# Side-chain replacements in a nanobody against an AraC/XylS-type helix-turn-helix domain

A cysteine at the very end of the target chain marked one edge of the binding site, where the tail ran alongside two helices. The target was an HTH araC/xylS-type domain-containing protein from Bacteroidales, possibly a single domain of it, and the binder was a 120-residue nanobody. All structures and changes in binding described here were predicted, not measured.

Target sequence: MSTKQLYRKIKQYLGITPVEFIRQIRLRKAAQLLEQKKFTVSEVMYMVGFSSPGYFSKCFATQFGCTPRSFLERPEC

Starting nanobody: QVQLVESGGGLVQAGGSLRLSCAASGSISKFVDAGWYRQAPGKQREVVATSYPFAYARYADSVKGRFTISRDNDKNTVDLQMNNLKPEDTADYYCRARKRIGIFSFEAYWGQGTQVTVSS

Backbone model:
Amino acid sequence: MSTKQLYRKIKQYLGITPVEFIRQIRLRKAAQLLEQKKFTVSEVMYMVGFSSPGYFSKCFATQFGCTPRSFLERPEC
Amino acid sequence: QVQLVESGGGLVQAGGSLRLSCAASGSISKFVDAGWYRQAPGKQREVVATSYPFAYARYADSVKGRFTISRDNDKNTVDLQMNNLKPEDTADYYCRARKRIGIFSFEAYWGQGTQVTVSS
Repeated sequence: MSTKQLYRKIKQYLGITPVEFIRQIRLRKAAQLLEQKKFTVSEVMYMVGFSSPGYFSKCFATQFGCTPRSFLERPEC
Repeated sequence: QVQLVESGGGLVQAGGSLRLSCAASGSISKFVDAGWYRQAPGKQREVVATSYPFAYARYADSVKGRFTISRDNDKNTVDLQMNNLKPEDTADYYCRARKRIGIFSFEAYWGQGTQVTVSS
């Protein structure tokens, strides 16, 4: 299966691009790292491959319904 | 408009199990999260468990290892399997779900609650 065929299948079945899918996996990892309570938000951001705090916060909130800081500090997020 | 209806509450002996179910009466696909809260008499409402996309779940420390949250997209339900129940788990249990309505704006929907009583 070619890379383009895989891309088309992911889009067809998931309704998102491979880039979007990978980003969602990275954000899920960020949530796991935040819950360990061992790292700052900034450290987690870099560990999962983001370099812009504003962009990271926006993407994280889109997926988890709260900012990374709120997720770290408040269990109701 | 989404309505959430809880079921499965009741009286159970300590060490027993219950399964709570939260059924959506409207479309629940694409919710940001869905979860369970509880409120014991004279106490503030607290989060018990939250289900997020991609099979991520958060649990209150007091229930980790005993409770399991699961979502069934085909049935539009969010269930809470409660094992090894303790008297301190006695509370009204509420289902909550959130829809995103803007970049940083969310609308929360709550059920009416189901009572769980754990006797010693």

Nanobody residues were numbered sequentially, not by an antibody scheme. At the start, CDR2 lay against the target's R28–E35 helix, F64 and tail, framework residues Y37 and V47 also met the tail, and CDR3 covered target K58–G65. Each step modified the running best and was compared with it. All replacements were made in the binder.

## F54N/A55G/I103A

In CDR2, F54 rested against target F21 and Q24, and both F54 and A55 hydrogen-bonded to target R28 through their backbones. I103 in CDR3 contacted target K58. The calculation favored the combination, which became the running best.

N54 lay against target R28 and Q63, whereas G55 and A103 made no lasting contact and binder Y52 lost target F71. A small polar residue may have suited these polar neighbors, but no replacement could be credited individually.

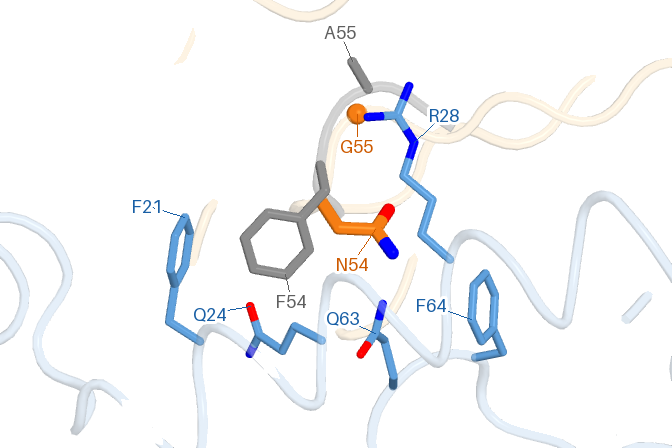
F54N and A55G near target F21, Q24, R28 and Q63, with old side chains in gray, new ones in orange and target residues in blue. The close-ups each come from a single predicted structure, whose polar contacts are dashed; some don't hold up in repeat predictions, and the text doesn't count them.

## V32W/R58Y/R100Y

V32 in CDR1 touched target G65. R58 in CDR2 formed a salt bridge with target E35, lay against F71 and P75, and hydrogen-bonded to the backbone of F71, R74 and C77. R100 in CDR3 bonded to the backbone of target A61 and T62. Predicted binding was far weaker, and the variant was discarded.

No reliable binding geometry emerged. Tyrosine could not have supplied the charge of R58, although the other new rings may have contributed to the loss.

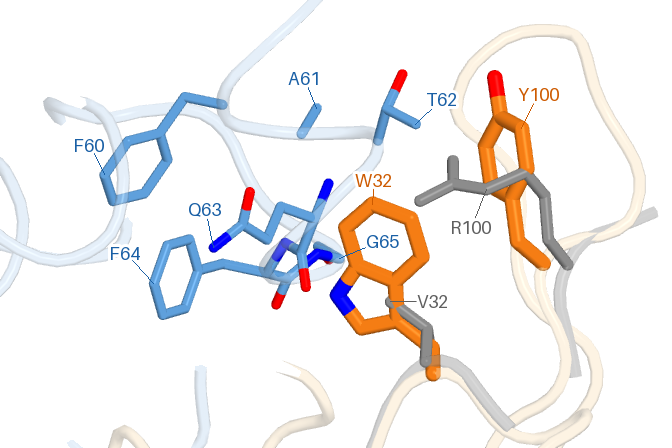
V32W and R100Y near target A61–G65, overlaid on the earlier pose.

## Y56H/F104L/F106L

Y56 in CDR2 nestled among target A31, Q32, E35 and F64, hydrogen-bonding to E35 and the A31 backbone. In CDR3, F104 covered target K58, A61 and T67, and F106 covered G65. The set was predicted to be very harmful and was dropped.

The nanobody could not be placed with confidence. Shrinking these aromatic residues together probably removed too much packing surface.

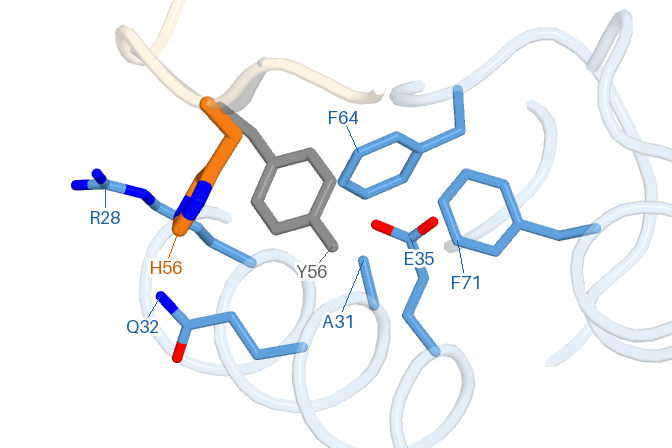
Y56H among target A31, Q32, E35 and F64, overlaid on the earlier pose.

## Y52L/F106N

Y52 in CDR2 leaned on target F64 and hydrogen-bonded to the C77 backbone, while F106 lay over target G65. By the score, the variant was far inferior, leaving the running best unchanged.

Its orientation was uncertain. Leucine lacked the hydroxyl to reach the tail and asparagine offered little nonpolar surface, so either could have been responsible.

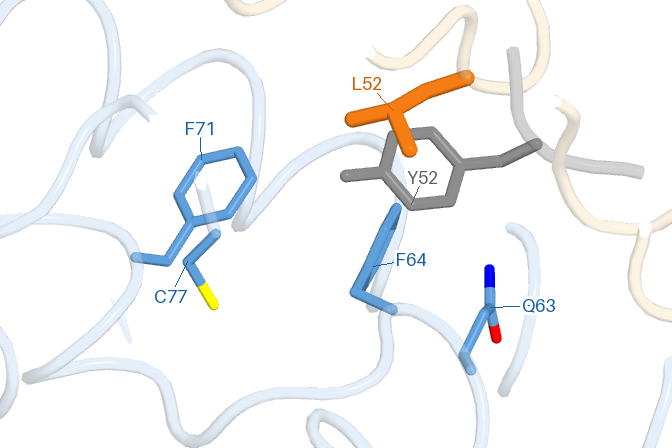
Y52L near target F64, F71 and C77.

## R58N

R58 linked target E35 to the F71–C77 stretch. This single replacement was strongly disfavored by the calculation and was not kept.

No dependable complex was obtained, showing that the prediction relied on this arginine. Asparagine can donate hydrogen bonds, but was presumably too short to span the site and had no charge to pair with the glutamate.

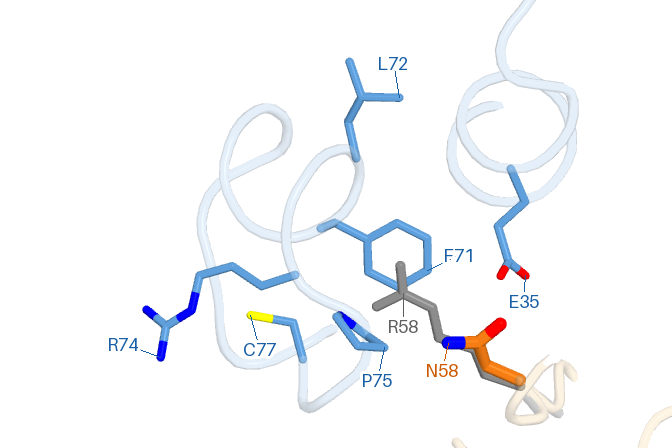
R58N near target E35, F71, R74 and C77, overlaid on the earlier pose.

## T50S/Y56M/A57S

Within CDR2, T50 grazed target C77 and A57 grazed E35, while Y56 sat between the target's A31–E35 segment and F64. Predicted binding weakened sharply, and none of the replacements was retained.

The model gave no trustworthy arrangement. Y56M was the likeliest cause, since methionine offered neither a flat ring nor a hydroxyl for target E35.

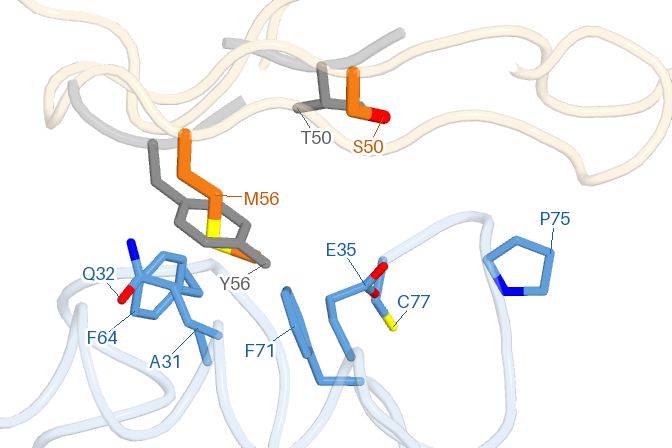
Y56M and T50S near target A31, E35, F64 and C77.

## A57L/R100Q

A57 made only a glancing contact with target E35. R100 lay against target T62 and bonded to the backbone of A61 and T62. The pair was predicted to be helpful and was carried forward.

L57 had no persistent target contact. Q100 rested on T62 and hydrogen-bonded to it, and binder F106 gained target A61. A shorter, neutral amide may have fitted the helix end better, though the leucine's share was not separated.

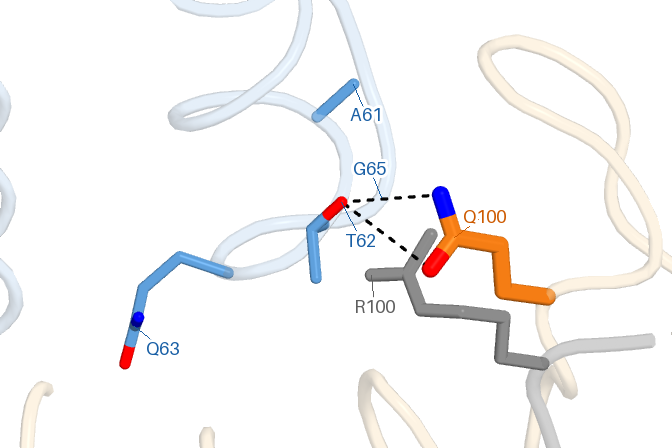
R100Q beside target A61, T62 and Q63.

## Y56K/R58V

Y56, now also touching target F71, and R58 both bonded to target E35. The calculation heavily disfavored replacing them, so the running best stood.

No credible binding mode remained. Lysine might in principle have paired with E35, but it apparently could not compensate for the missing ring and the arginine's bonds to the tail.

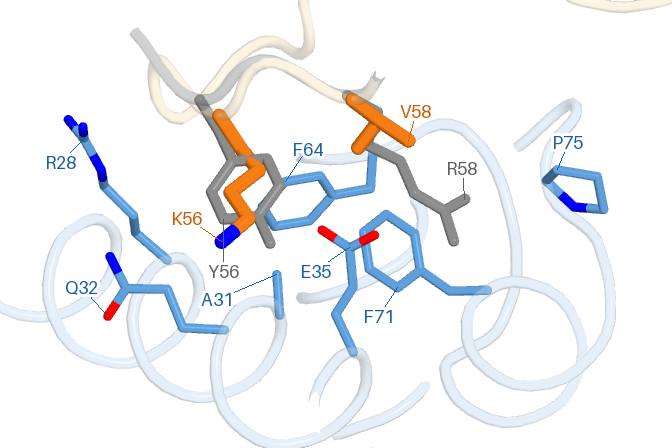
Y56K and R58V near target E35, F64, F71 and P75, overlaid on the earlier pose.

## G55N/R58V

G55 brushed target R28, and R58 joined E35 to the target's tail. This variant scored as greatly inferior and was set aside.

Its placement was unresolved. Losing the arginine could have sufficed, as with R58N, so little was learned about G55N.

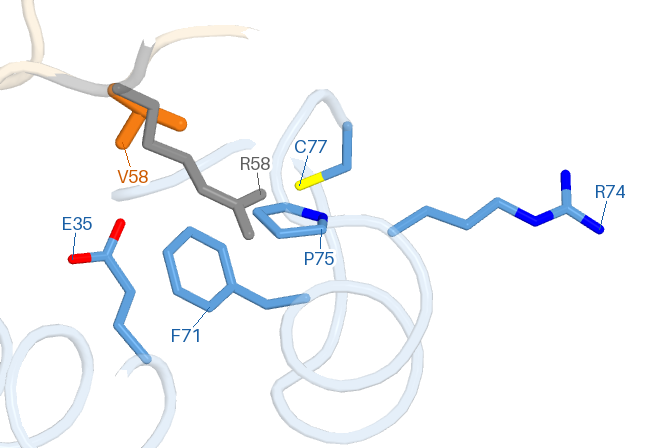
R58V near target E35, F71, R74 and C77.

## F104G

F104 spread across target S57, K58, A61 and T67. Without its side chain, predicted binding was weaker, and the phenylalanine was kept.

G104 made no stable contact. Binder Q100 lost its hydrogen bond to target T62 and F106 lost A61, although R98 gained a bond to the target F64 backbone. The ring therefore seemed both to cover the helix and to steady its CDR3 neighbors.

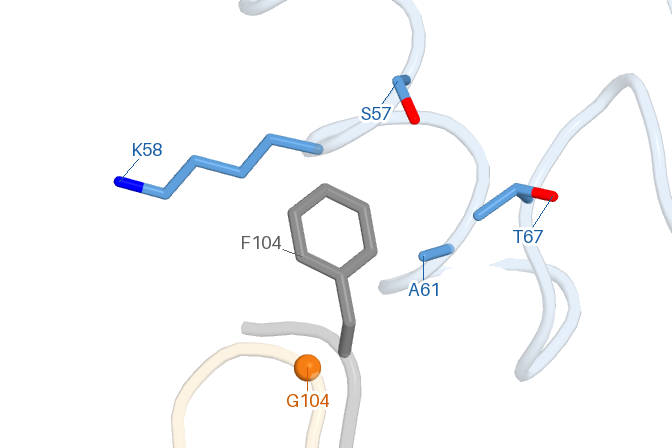
F104G opposite target S57, K58, A61 and T67.

## Q100R/F104L/A108S

Q100 hydrogen-bonded to target T62, F104 covered the adjacent helix face, and A108 in CDR3 had no regular contact. The combination was predicted to be harmful and was rejected.

R100 bonded to the T62 backbone, L104 only skimmed target A61, and S108 stayed clear. Binder F106 again lost A61, while R98 gained the target F64 backbone. Leucine probably covered too little surface, but undoing R100Q may also have mattered.

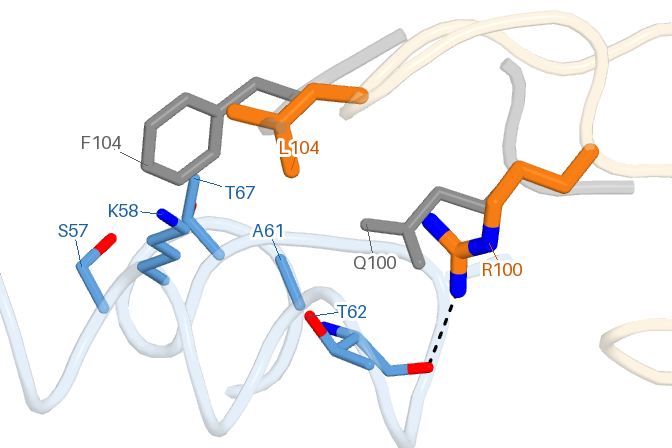
F104L and Q100R near target K58, A61, T62 and T67.

## Y52F/P53D/Y56L

Y52 and Y56 both contacted target F64, and hydrogen-bonded to the C77 backbone and to A31 and E35, respectively. P53 in CDR2 lightly touched target Q63. Predicted binding became much weaker, and the variant went no further.

The complex was poorly defined. Removing both hydroxyls was a plausible cause, confounded by the lost ring at 56 and the added charge at 53.

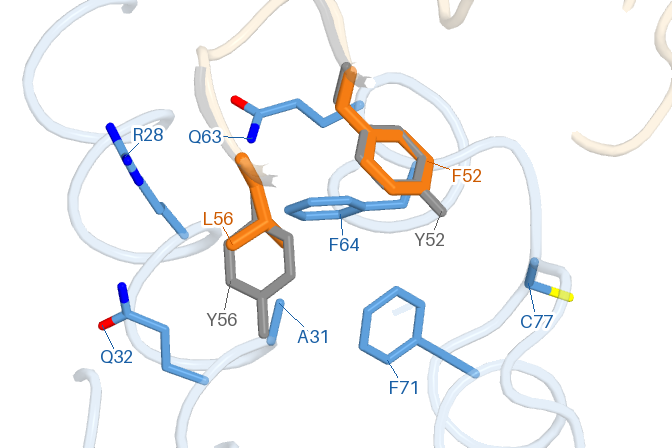
Y56L and Y52F near target A31, F64, F71 and C77.

## P53N

P53 had only its marginal contact with target Q63. The asparagine variant was superior by the score and became the running best.

N53 itself made no sustained contact, but binder Y52 gained target F71 and C77, and R98 bonded to the target F64 backbone. The benefit seemed indirect: releasing the proline's backbone constraint may have let CDR2 settle more closely.

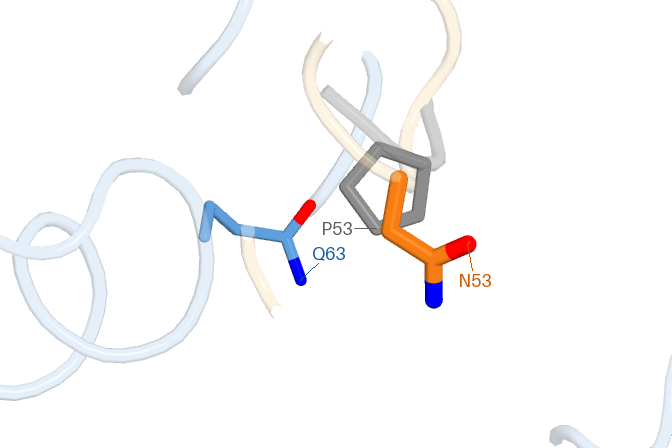
P53N near target Q63.

## G55D/R96L/R98W

G55 lay at the fringe of target R28. In CDR3, R96 grazed target E76, and R98 touched G65 and hydrogen-bonded to the F64 and G65 backbone. The calculation strongly disfavored this set, and it was abandoned.

No convincing pose was found. Tryptophan probably could not reproduce the bonds of R98 at the helix end, though the shift toward negative charge offered another explanation.

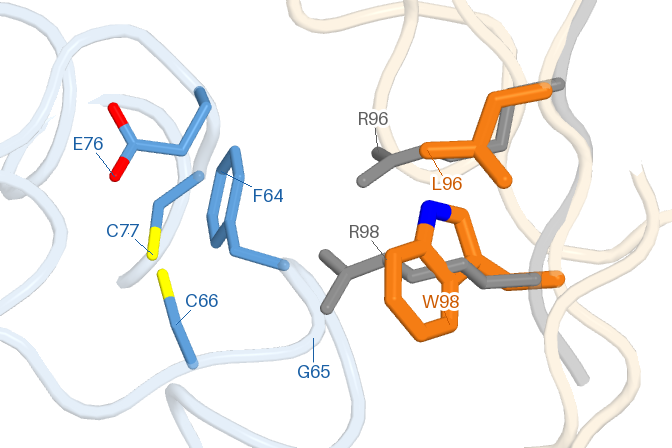
R98W and R96L near target F64, G65 and E76, overlaid on the earlier pose.

## D33R/F104R

D33 in CDR1 just reached target F64, and F104 lay across S57, K58, A61 and T67. The result was inferior by the score and was not adopted.

R33 loosely touched target F64–C66, E76 and C77, R104 made no consistent contact, and binder R98 lost its hold on target F64 and G65. R33 may have displaced R98, while R104 plausibly suited neither the nonpolar patch nor the positive target K58.

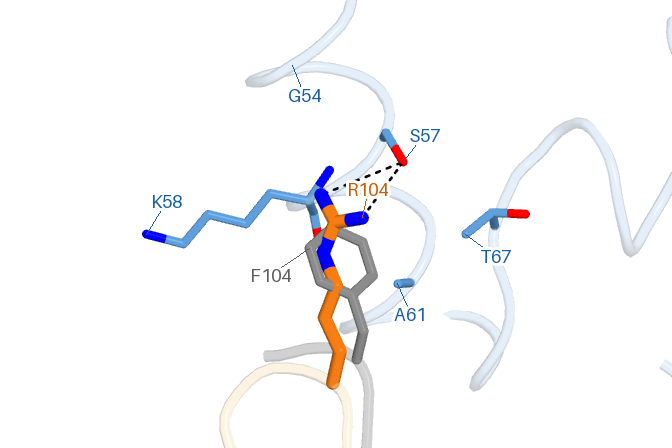
F104R opposite target S57, K58, A61 and T67.

## V32I/R58K/F106A

V32 fitted against target Q63–G65, R58 bridged E35 and the tail, and F106 covered A61 and G65. Together the replacements were predicted to be severely harmful, and they were discarded.

K58 of the binder kept its contact and backbone bond with target F71, but lost the salt bridge and the bonds to R74 and C77. I32 merely brushed target T62 and Q63, and A106 lost contact. Binder V47 and Y52 also lost tail contacts, amid smaller rearrangements in CDR2. Positive charge alone apparently could not substitute for arginine's branched guanidinium, although the other replacements removed packing too.

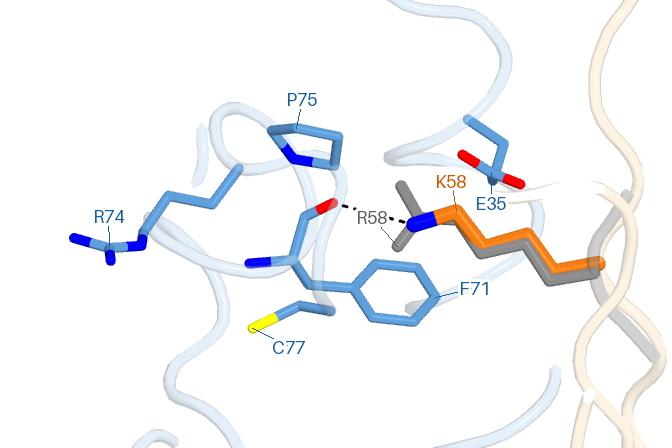
R58K near target E35, F71, R74 and C77.

## A34M/F104G/F106Y

A34 in CDR1 had no steady partner on the target, F104 covered the face around target K58, and F106 lay on A61 and G65. Predicted binding was essentially unchanged, and the running best was retained.

M34 and G104 made no lasting contact, and binder V32 lost target Q63. Y106 stayed on G65 and added a hydrogen bond to the A61 backbone. Since F104G alone had been disfavored, that bond may have compensated, though a role for M34 was not excluded.

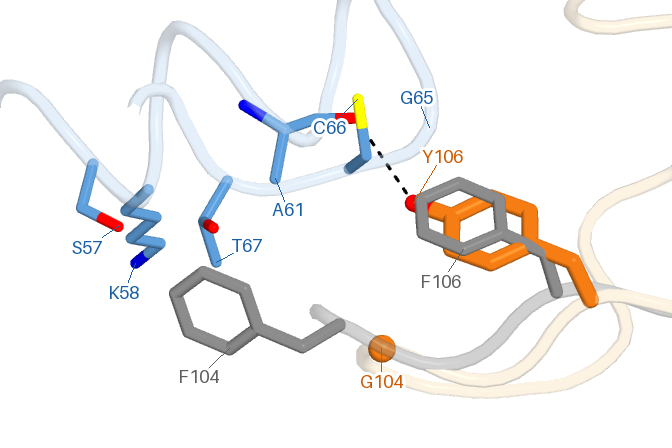
F106Y and F104G near target K58, A61, G65 and T67.

## The resulting design and the target's preferences

The best design overall carried P53N/F54N/A55G/A57L/R100Q/I103A. It was far superior to the start by the score, with a confidently predicted interface.

Final nanobody: QVQLVESGGGLVQAGGSLRLSCAASGSISKFVDAGWYRQAPGKQREVVATSYNNGYLRYADSVKGRFTISRDNDKNTVDLQMNNLKPEDTADYYCRARKQIGAFSFEAYWGQGTQVTVSS

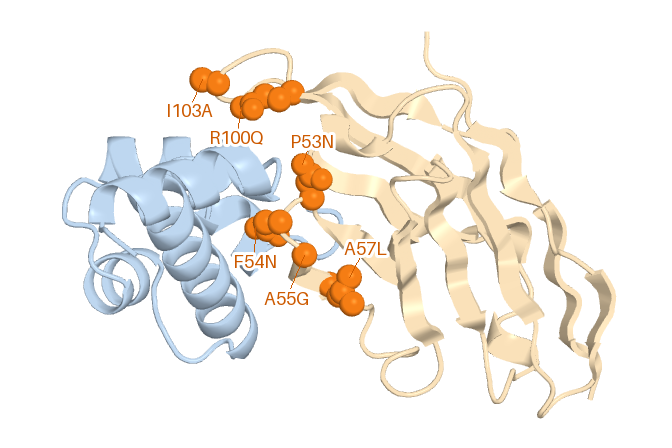
The final complex, with the target in pale blue, the binder in pale orange and side chains that differ from the start as orange spheres.

The predictions favored a CDR2 built around R58, which paired with target E35 and bonded to the tail's backbone. Beside it they favored Y52 and Y56, whose rings met target F64 and whose polar groups reached C77 and E35. Every variant altering these residues was predicted to bind far more weakly, although only position 58 was tested alone. Framework Y37 and V47 also held the tail but were never varied.

Around the target's other helix, the favored arrangement had V32 against Q63–G65, R98 bonding to the F64 and G65 backbone, neutral Q100 at T62, and aromatic residues at binder positions 104 and 106. Only F104G was isolated among these, and its cost appeared recoverable in a variant containing Y106.

Gains came at the margins, with asparagine replacing proline at 53 and, as part of a set, smaller residues at 54, 55 and 103. The predictions argued against shortening or neutralizing R58, exchanging it for lysine, giving up the CDR2 tyrosines or R98, and removing CDR3 rings without a compensating contact.